Side-chain replacements in a minibinder against trafficking protein particle complex subunit 6B

The target is trafficking protein particle complex subunit 6B from Pancrustacea, a component of the TRAPP vesicle trafficking machinery. Its site is a mostly helical surface of hydrophobic, polar and charged residues, which a 75-residue binder meets with two helices and nearby loops. All structures and outcomes here are computed rather than measured, so real binding may differ.

Target sequence: MSEEILFDCLHAEIVNYCLDSNKEHDLATLEYIGFTTGYRLIERLTREVSRFKDELETMKFICTDFWMLIYKKQVDNLRTNNHGMYVVQDKAFRFLTRISPGTKQLEHAPKFVAFTCGLVRGALSNLGINSTVTAEVQSIPACKFHIEVNRN

Starting binder sequence: NENLEGLSPEERDSRIFLYFLRFFLLLIIRFYIKNRDELLPSKRLKKALRKVYKVLKKEIGFVLTDEQKDIIYNN

Backbone model:
Amino acid sequence: MSEEILFDCLHAEIVNYCLDSNKEHDLATLEYIGFTTGYRLIERLTREVSRFKDELETMKFICTDFWMLIYKKQVDNLRTNNHGMYVVQDKAFRFLTRISPGTKQLEHAPKFVAFTCGLVRGALSNLGINSTVTAEVQSIPACKFHIEVNRN
Amino acid sequence: NENLEGLSPEERDSRIFLYFLRFFLLLIIRFYIKNRDELLPSKRLKKALRKVYKVLKKEIGFVLTDEQKDIIYNN
């Protein structure tokens, strides 16, 4: 679908610009854009959805409806230690599928996943869950997103 | 203008995706407005932003302000 291609192109161009500006590259800027976007997007997506029963049902919604809307697939795996740590795995993560296979490309992987870390954190924040979201890329195009729920 | 009533599930999801693109576009433009003394979007980024804007204008009637248009159409 042409909108999906436009999204991919727009993401790729903002990532490249942030790295080519000759200023310190700031993955936090990409994460911030993702956070704000995810926060507002989940608000629209859940407008007619009843409150989630618990934290796990919220994470399942992120892995299904939210992921399907954005990435046109569901997350491949969701794992949890049942104590506020969740691991979300996408085996063919969209923003890593265009990257050439090679060991040097792995050092650039953080820039391609930072926006999505923000998206997830922003969506969870809108749903009342304060979290830390990081990404692990061991082999392109697979990505694991580590979600740690922050509790008082 | 963000009304989803009466839409089929497929139409609803398509409309929400267009709203997602709108949020993404607006935040990128806002970033460059805030930083315009130090940062300008590249030629390629401006082209991508314009393509997204044209689709949003056609599909959901979205219109940028003059200041926002300046970011994506001017140097």
């Amino acid at each position: 679908m042409s909108e999906e291609i436009l999204f991919d192109c727009l993401h790729a161009e903002i990532v490249n610009y942030c790295l080519d500006s000759n200023k310190e590259h700031d993955l936090a800027t990409l994460e911030y854009i993702g956070f704000t976007t995810g926060y507002r997007l989940i608000e629209r997506l859940t407008r007619e959805v009843s409150r989630f029963k618990d934290e796990l049902e919220t994470m399942k919604f992120i892995c299904t409806d939210f992921w399907m809307l954005i990435y046109k697939k569901q997350v491949d795996n969701l794992r949890t230690n049942n104590h506020g740590m969740y691991v979300v795995q996408d085996k063919a993560f969209r923003f890593l599928t265009r990257i050439s296979p090679g060991t040097k490309q792995l050092e650039h992987a953080p820039k391609f996943v930072a926006f999505t870390c923000g998206l997830v954190r922003g969506a969870l924040s809108n749903l009342g869950i304060n979290s830390t979201v990081t990404a692990e890329v061991q082999s392109i195009p697979a990505c694991k997103f580590h979600i740690e729920v922050n509790r008082n | 203008n963000e009304n989803l009533e009466g839409l089929s599930p497929e139409e609803r999801d398509s409309r929400i995706f267009l709203y997602f693109l709108r949020f993404f576009l607006l935040l990128i433009i806002r970033f460059y407005i805030k930083n315009r003394d130090e940062l300008l979007p590249s030629k390629r980024l401006k082209k991508a932003l314009r393509k997204v804007y044209k689709v949003l204008k056609k599909e959901i009637g979205f219109v940028l302000t003059d200041e926002q248009k300046d970011i994506i159409y001017n140097n």

Each variant is made from the parent sequence, meaning the best design so far, and its replacements are carried forward only where stated. Replaced residues always belong to the binder.

The first variant changes Glu2 to Trp, Phe17 to Trp and Leu49 to Val. Glu2 forms salt bridges with target Arg44 and Arg47, Phe17 lies against target Glu3, Glu4, Phe7 and Leu69, and Leu49 meets target Leu10. With these replacements introduced, predicted affinity rises sharply, and the variant becomes the parent sequence. Trp2 rests on target Leu41 and Arg44, Trp17 additionally reaches target Ile70 and Lys72, and Val49 only grazes target Leu10. Altered packing may be responsible, but no single replacement can be credited.

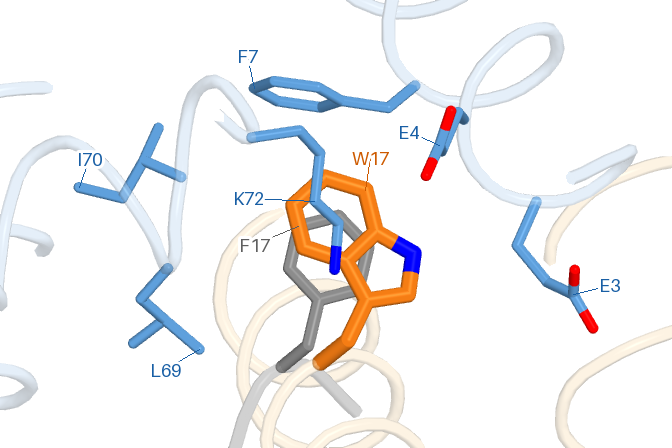
Phe17 to Trp near target Phe7, Leu69, Ile70 and Lys72, with the old side chain gray, the new one orange and target residues blue. Dashes in these pictures mark polar contacts in a single prediction; some don't hold up in repeat predictions, and the text doesn't count them.

The next variant combines Leu25 to Trp, Ile28 to Phe and Leu39 to Thr. Leu25 grazes target Leu10, Ile28 contacts target Leu10 and Ile14, and Leu39, in a loop, meets target Tyr17 and Ser21. Given these replacements, the variant is expected to fall short of the parent sequence in binding. Trp25 gains nothing, Phe28 keeps only target Ile14, and Thr39 leaves the interface, suggesting a cost from lost hydrophobic contact.

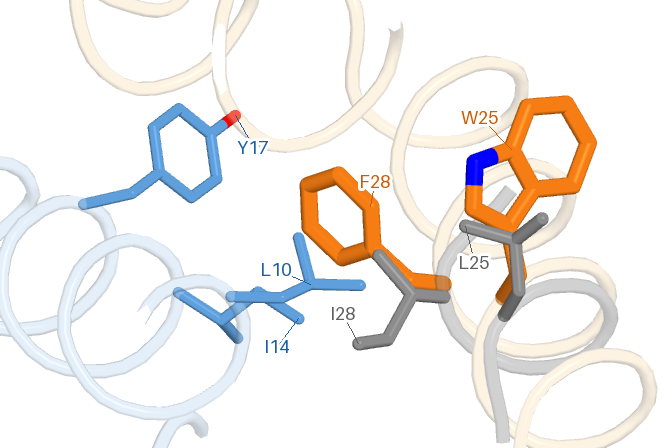
Ile28 to Phe and Leu25 to Trp near target Leu10, Ile14 and Tyr17.

Leu21 to Ile and Leu27 to Phe alter the first helix, where Leu21 touches target Phe7 and Leu27 touches target Ile33, Thr36 and Thr37. Judged against the parent sequence, the pair confers greatly diminished predicted binding. No reliable bound arrangement emerges, so contacts cannot explain the loss, although a β-branched isoleucine may fit this helical position poorly.

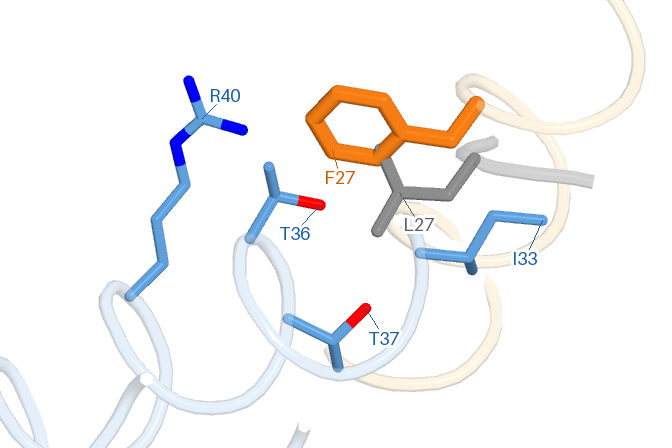
Leu27 to Phe near target Ile33, Thr36, Thr37 and Arg40.

Another variant changes Leu27 to Tyr, Ile28 to Gln and Phe31 to Asp. Leu27 and Ile28 make the contacts described above, and Phe31 sits among target Ile14, Tyr17, Cys18 and Thr29. The affinity prediction is a steep decline from the parent sequence. The binder cannot be placed with confidence, plausibly because three hydrophobic side chains on its binding face acquire polar groups at once.

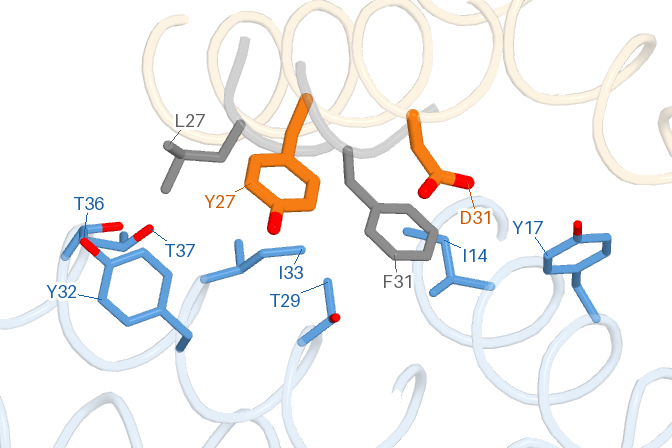
Phe31 to Asp and Leu27 to Tyr near target Ile14, Tyr17, Thr29, Ile33 and Thr36.

Phe23 to Tyr is paired with Val55 to Glu. Phe23 lies against target Thr36, Thr37 and Arg40, and Val55, in the second helix, against target Leu6. With both introduced, modelled affinity falls sharply. Tyr23 hydrogen bonds to target Arg40 but loses the threonines, while Glu55 sits close to target Glu3. Charge repulsion and lost packing could both contribute.

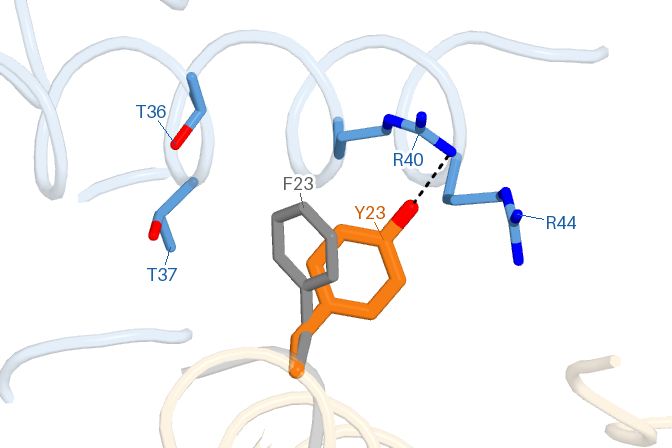
Phe23 to Tyr near target Thr36, Thr37, Arg40 and Arg44.

Phe23 to Asp replaces the same ring beside target Arg40, together with Tyr32 to Phe at a position touching target Tyr17. Given this pair, the variant is expected to surpass the parent sequence in binding by a wide margin, and both replacements are carried forward. Asp23 lightly contacts target Thr37 and Arg40, and Phe32 adds target Ile14. A carboxylate may suit the nearby arginines, and a ring without a hydroxyl its nonpolar neighbours, but the two effects are not separated.

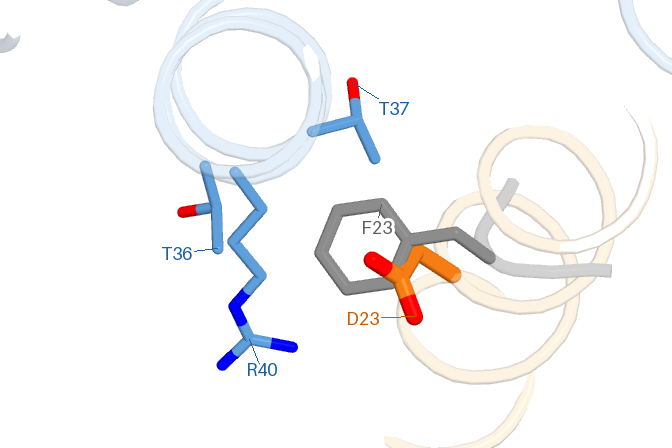
Phe23 to Asp near target Thr36, Thr37 and Arg40.

Leu18 to Tyr accompanies Leu27 to Phe. Leu18 grazes target Glu3, and Leu27 now rests on target Ile33 and Thr36. Judged against the parent sequence, they confer essentially no change in predicted binding. Tyr18 remains peripheral, while Phe27 trades target Ile33 for Thr37 and Arg40. This tolerance suggests that the earlier loss with Phe27 came from binder Ile21 or from the different background, which included Phe23.

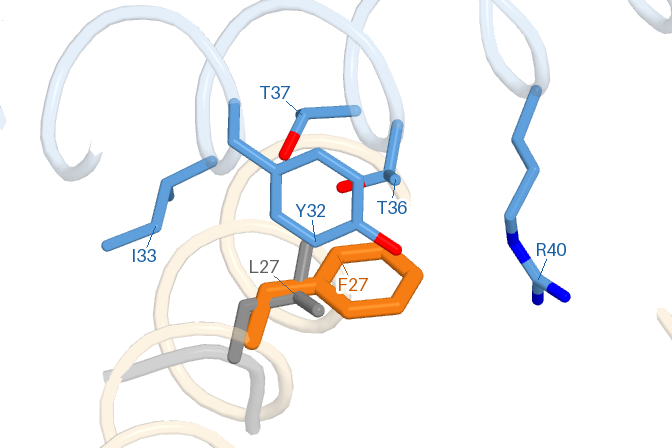
Leu27 to Phe near target Ile33, Thr36, Thr37 and Arg40.

The following variant changes Arg12 to Trp, Asp13 to Glu and Glu59 to Val. Arg12 hydrogen bonds to the backbone of target Arg44, Asp13 brushes target Leu69, and Glu59 lies near target Glu3. Computed affinity shows no real departure from the parent sequence. Trp12 exchanges the hydrogen bond for contact with target Leu45, Glu13 stays marginal, and Val59 removes a like-charge pairing, so gains and losses may cancel.

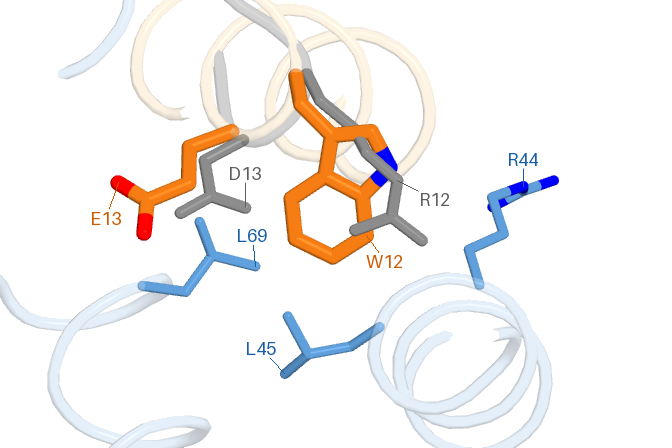
Arg12 to Trp and Asp13 to Glu near target Arg44, Leu45 and Leu69.

Trp17 to Phe is combined with Phe20 to Leu. Trp17 touches target Glu3, Glu4, Phe7 and Ile70, and Phe20 sits among target Phe7, Thr37, Leu41, Ile70, Phe115 and Leu119. With both introduced, predicted affinity holds steady. Phe17 preserves the tryptophan's contacts and adds target Lys72, whereas Leu20 keeps only target Phe7 and Leu41. Smaller hydrophobic side chains apparently suffice, perhaps helped by new contacts from binder Ile16.

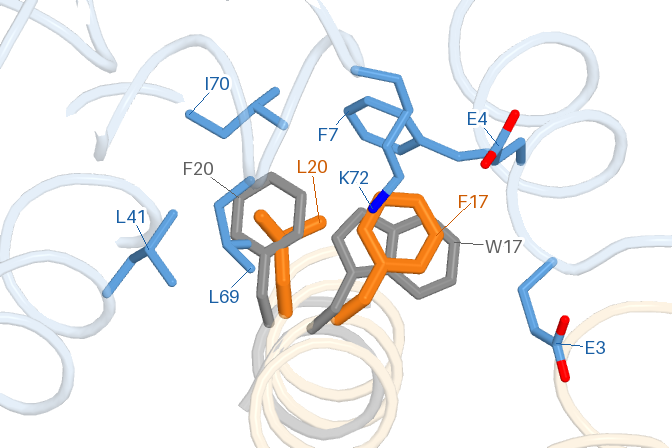
Trp17 to Phe and Phe20 to Leu near target Phe7, Leu41, Ile70 and Lys72.

Leu25 to Ala and Leu27 to Met affect a glancing contact with target Leu10 and firmer ones with target Ile33 and Thr36, respectively. Given these replacements, the variant is expected to roughly equal the parent sequence in binding. Ala25 remains marginal, and Met27 keeps both partners while adding target Tyr32, so the relevant packing seems preserved.

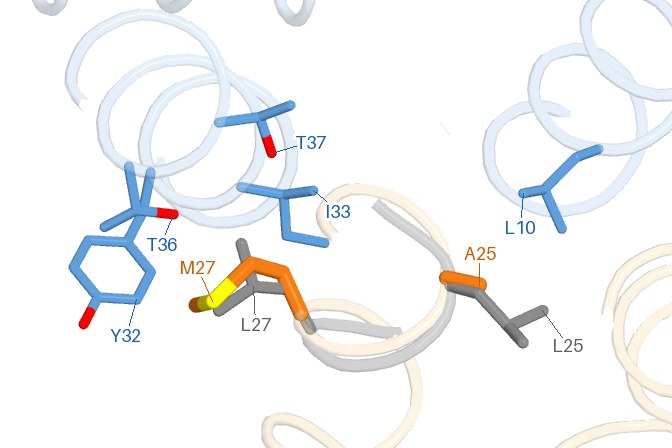
Leu27 to Met and Leu25 to Ala near target Leu10, Tyr32, Ile33 and Thr36.

Lys51 to Ile and Val52 to Ile lie in the second helix, where both original residues touch target Leu6 and Val52 also meets target Leu10. Judged against the parent sequence, the pair confers much weaker predicted binding. Ile51 has no stable contact, while Ile52 retains both partners. The long lysine chain may provide reach that isoleucine lacks, or extra bulk at position 52 may shift the helices.

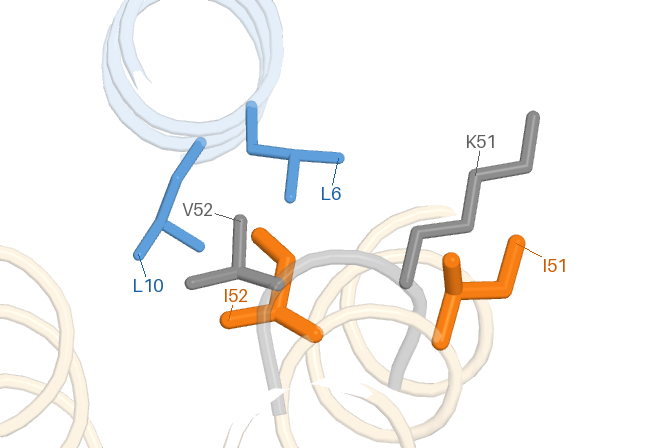
Val52 to Ile and Lys51 to Ile near target Leu6 and Leu10.

Trp2 to Glu and Trp17 to Phe return two positions to their starting residues. Trp2 lies on target Arg40 and Arg44, and Trp17 on target Glu3, Glu4, Phe7 and Ile70. The affinity prediction is an improvement, and this variant becomes the parent sequence. Glu2 forms a salt bridge with target Arg44, Phe17 exchanges target Ile70 for Leu69, and binder Ile16 gains target Arg44, Leu45 and Leu69. Charge pairing and closer packing are plausible causes. The first variant's gain may therefore have come from Val49 or depended on its background.

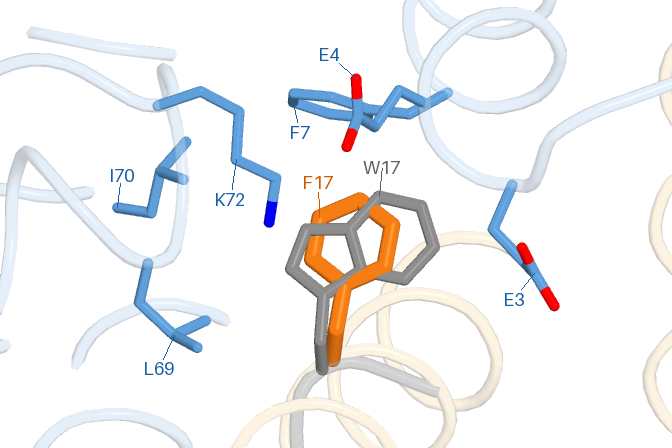
Trp17 to Phe near target Glu3, Glu4, Phe7, Leu69 and Ile70.

Leu27 to Phe is next paired with Val49 to Asn. Leu27 contacts target Ile33 and Thr36, and Val49 skims target Leu10. With these introduced, modelled affinity is about unchanged. Phe27 again shifts toward target Thr37 and Arg40, and Asn49 probably contacts the target too lightly for its polarity to matter.

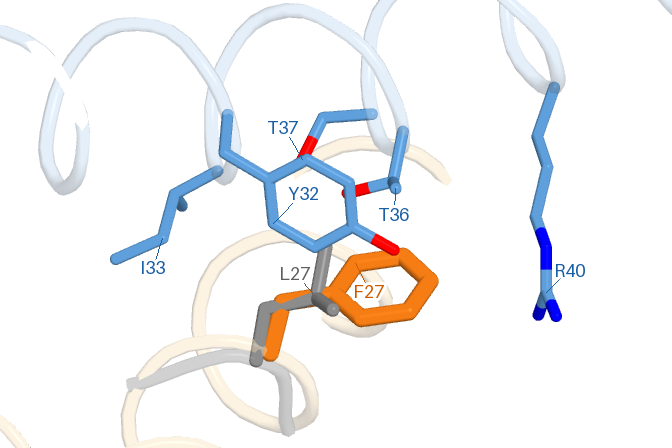
Leu27 to Phe near target Tyr32, Ile33, Thr36, Thr37 and Arg40.

Arg12 to Lys comes with Leu45 to Phe. Arg12 bonds to the backbone of target Arg44, and binder Leu45 meets target Glu13, Ile14 and Tyr17. Given the pair, the variant is expected to bind less well than the parent sequence. Lys12 instead forms a salt bridge with target Glu48. Phe45 keeps the same partners, but binder Leu40 and Ser42 lose target Tyr17, suggesting that the ring displaces the adjacent loop.

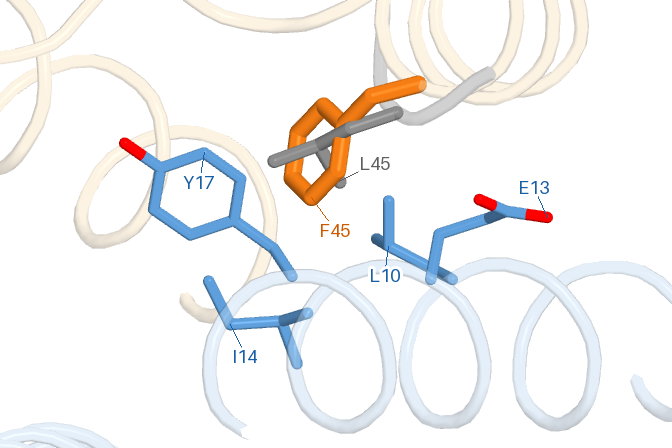
Binder Leu45 to Phe near target Leu10, Glu13, Ile14 and Tyr17.

Asp13 to Glu and Leu27 to Ala change residues resting on target Leu69 and on target Ile33 and Thr36, respectively. Judged against the parent sequence, they confer no appreciable change in predicted binding. Glu13 loosens its contact, and Ala27 retains only target Ile33. Binder Ile28 now also reaches that isoleucine, which may compensate.

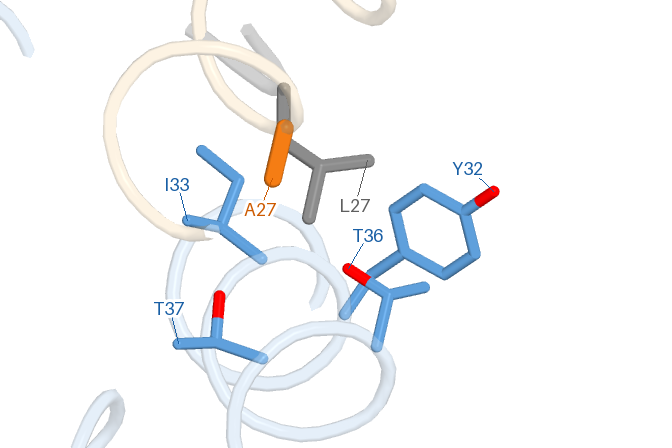
Leu27 to Ala near target Tyr32, Ile33, Thr36 and Thr37.

Glu2 to Asp shortens the salt bridge partner of target Arg44, while Phe20 to Leu replaces the ring among target Phe7, Thr37, Leu41, Ile70 and Phe115. Computed affinity shows little departure from the parent sequence. Asp2 keeps the salt bridge and adds a backbone hydrogen bond with target Arg47, while Leu20 makes only light contacts. The contacts do not readily explain why so much lost packing is tolerated.

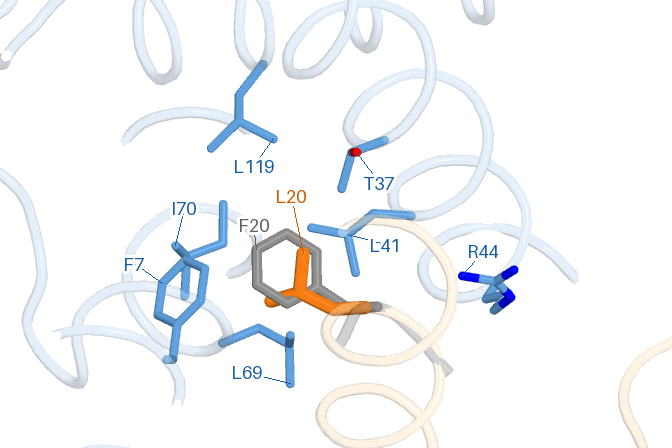
Phe20 to Leu near target Phe7, Thr37, Leu41 and Ile70.

A further variant changes Glu2 to Ser, Leu18 to His and Phe24 to Arg. Glu2 pairs with target Arg44, Leu18 touches target Glu3, and Phe24 nestles among target Phe7, Leu10, His11, Ile14, Ile33 and Phe115. With all three introduced, predicted affinity falls. Ser2 loses the salt bridge, His18 hydrogen bonds to target Glu3, and Arg24 keeps only target Phe115 and His11, hydrogen bonding to the latter. The new bonds probably cannot offset the lost pairing and a charge in a hydrophobic pocket.

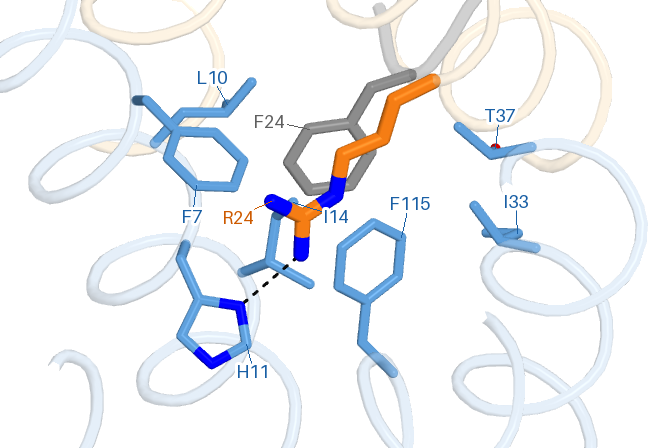
Phe24 to Arg near target Phe7, Leu10, His11, Ile14, Ile33 and Phe115.

Tyr19 to Leu is combined with Asp37 to Lys and Leu40 to Lys. Tyr19 lies on target Arg44, Asp37 has no stable partner, and Leu40 bonds through its backbone to target Tyr17. Given these replacements, the variant is expected to roughly match the parent sequence in binding. All three positions behave as before, probably because leucine can still pack against the arginine and the backbone bond needs no particular side chain.

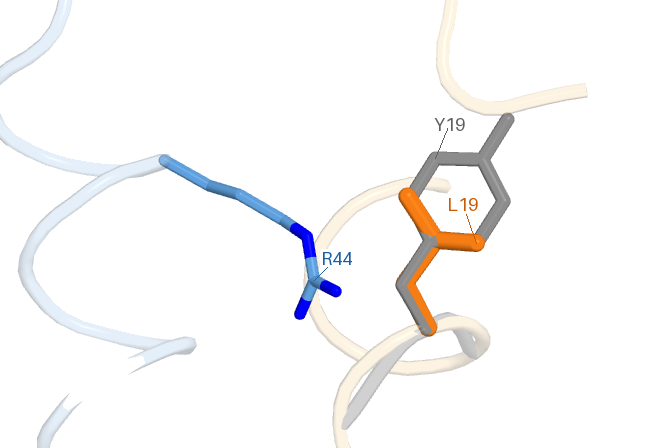
Tyr19 to Leu near target Arg44.

The best design overall is the variant that restores Glu2 and Phe17. It differs from the start by Phe23 to Asp, Tyr32 to Phe and Leu49 to Val, and is predicted to bind far better. Its interface is modelled with confidence and includes a salt bridge from Asp23 to target Arg44.

Final binder sequence: NENLEGLSPEERDSRIFLYFLRDFLLLIIRFFIKNRDELLPSKRLKKAVRKVYKVLKKEIGFVLTDEQKDIIYNN

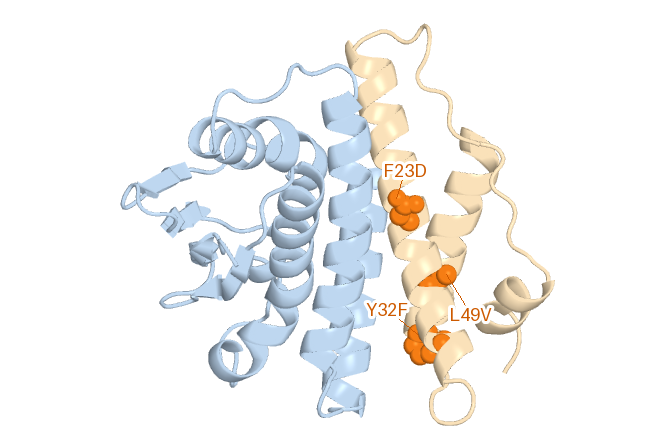
The final complex, with the target pale blue, the binder pale orange and side chains that differ from the start as orange spheres.

The predictions favor a hydrophobic face on the binder's first helix, with Phe17, Phe20, Leu21, Phe24, Ile28, Phe31 and Phe32 covering the surface around target Phe7, Leu10, Ile14 and Tyr17. They also favor acidic residues at binder positions 2 and 23 beside target Arg44, and retention of Leu45, Lys51, Val52 and Val55 on the second helix. Binder position 27 accepts nonpolar side chains from Ala to Phe when Asp23 is present, position 20 accepts Leu, and position 49 accepts Asn. Because replacements come in groups, the features to avoid are inferences: polar or charged residues at binder positions 24, 28 and 31, an acid at 55 near target Glu3, isoleucine at 21 or 51, and added bulk at 28, 45 or 52.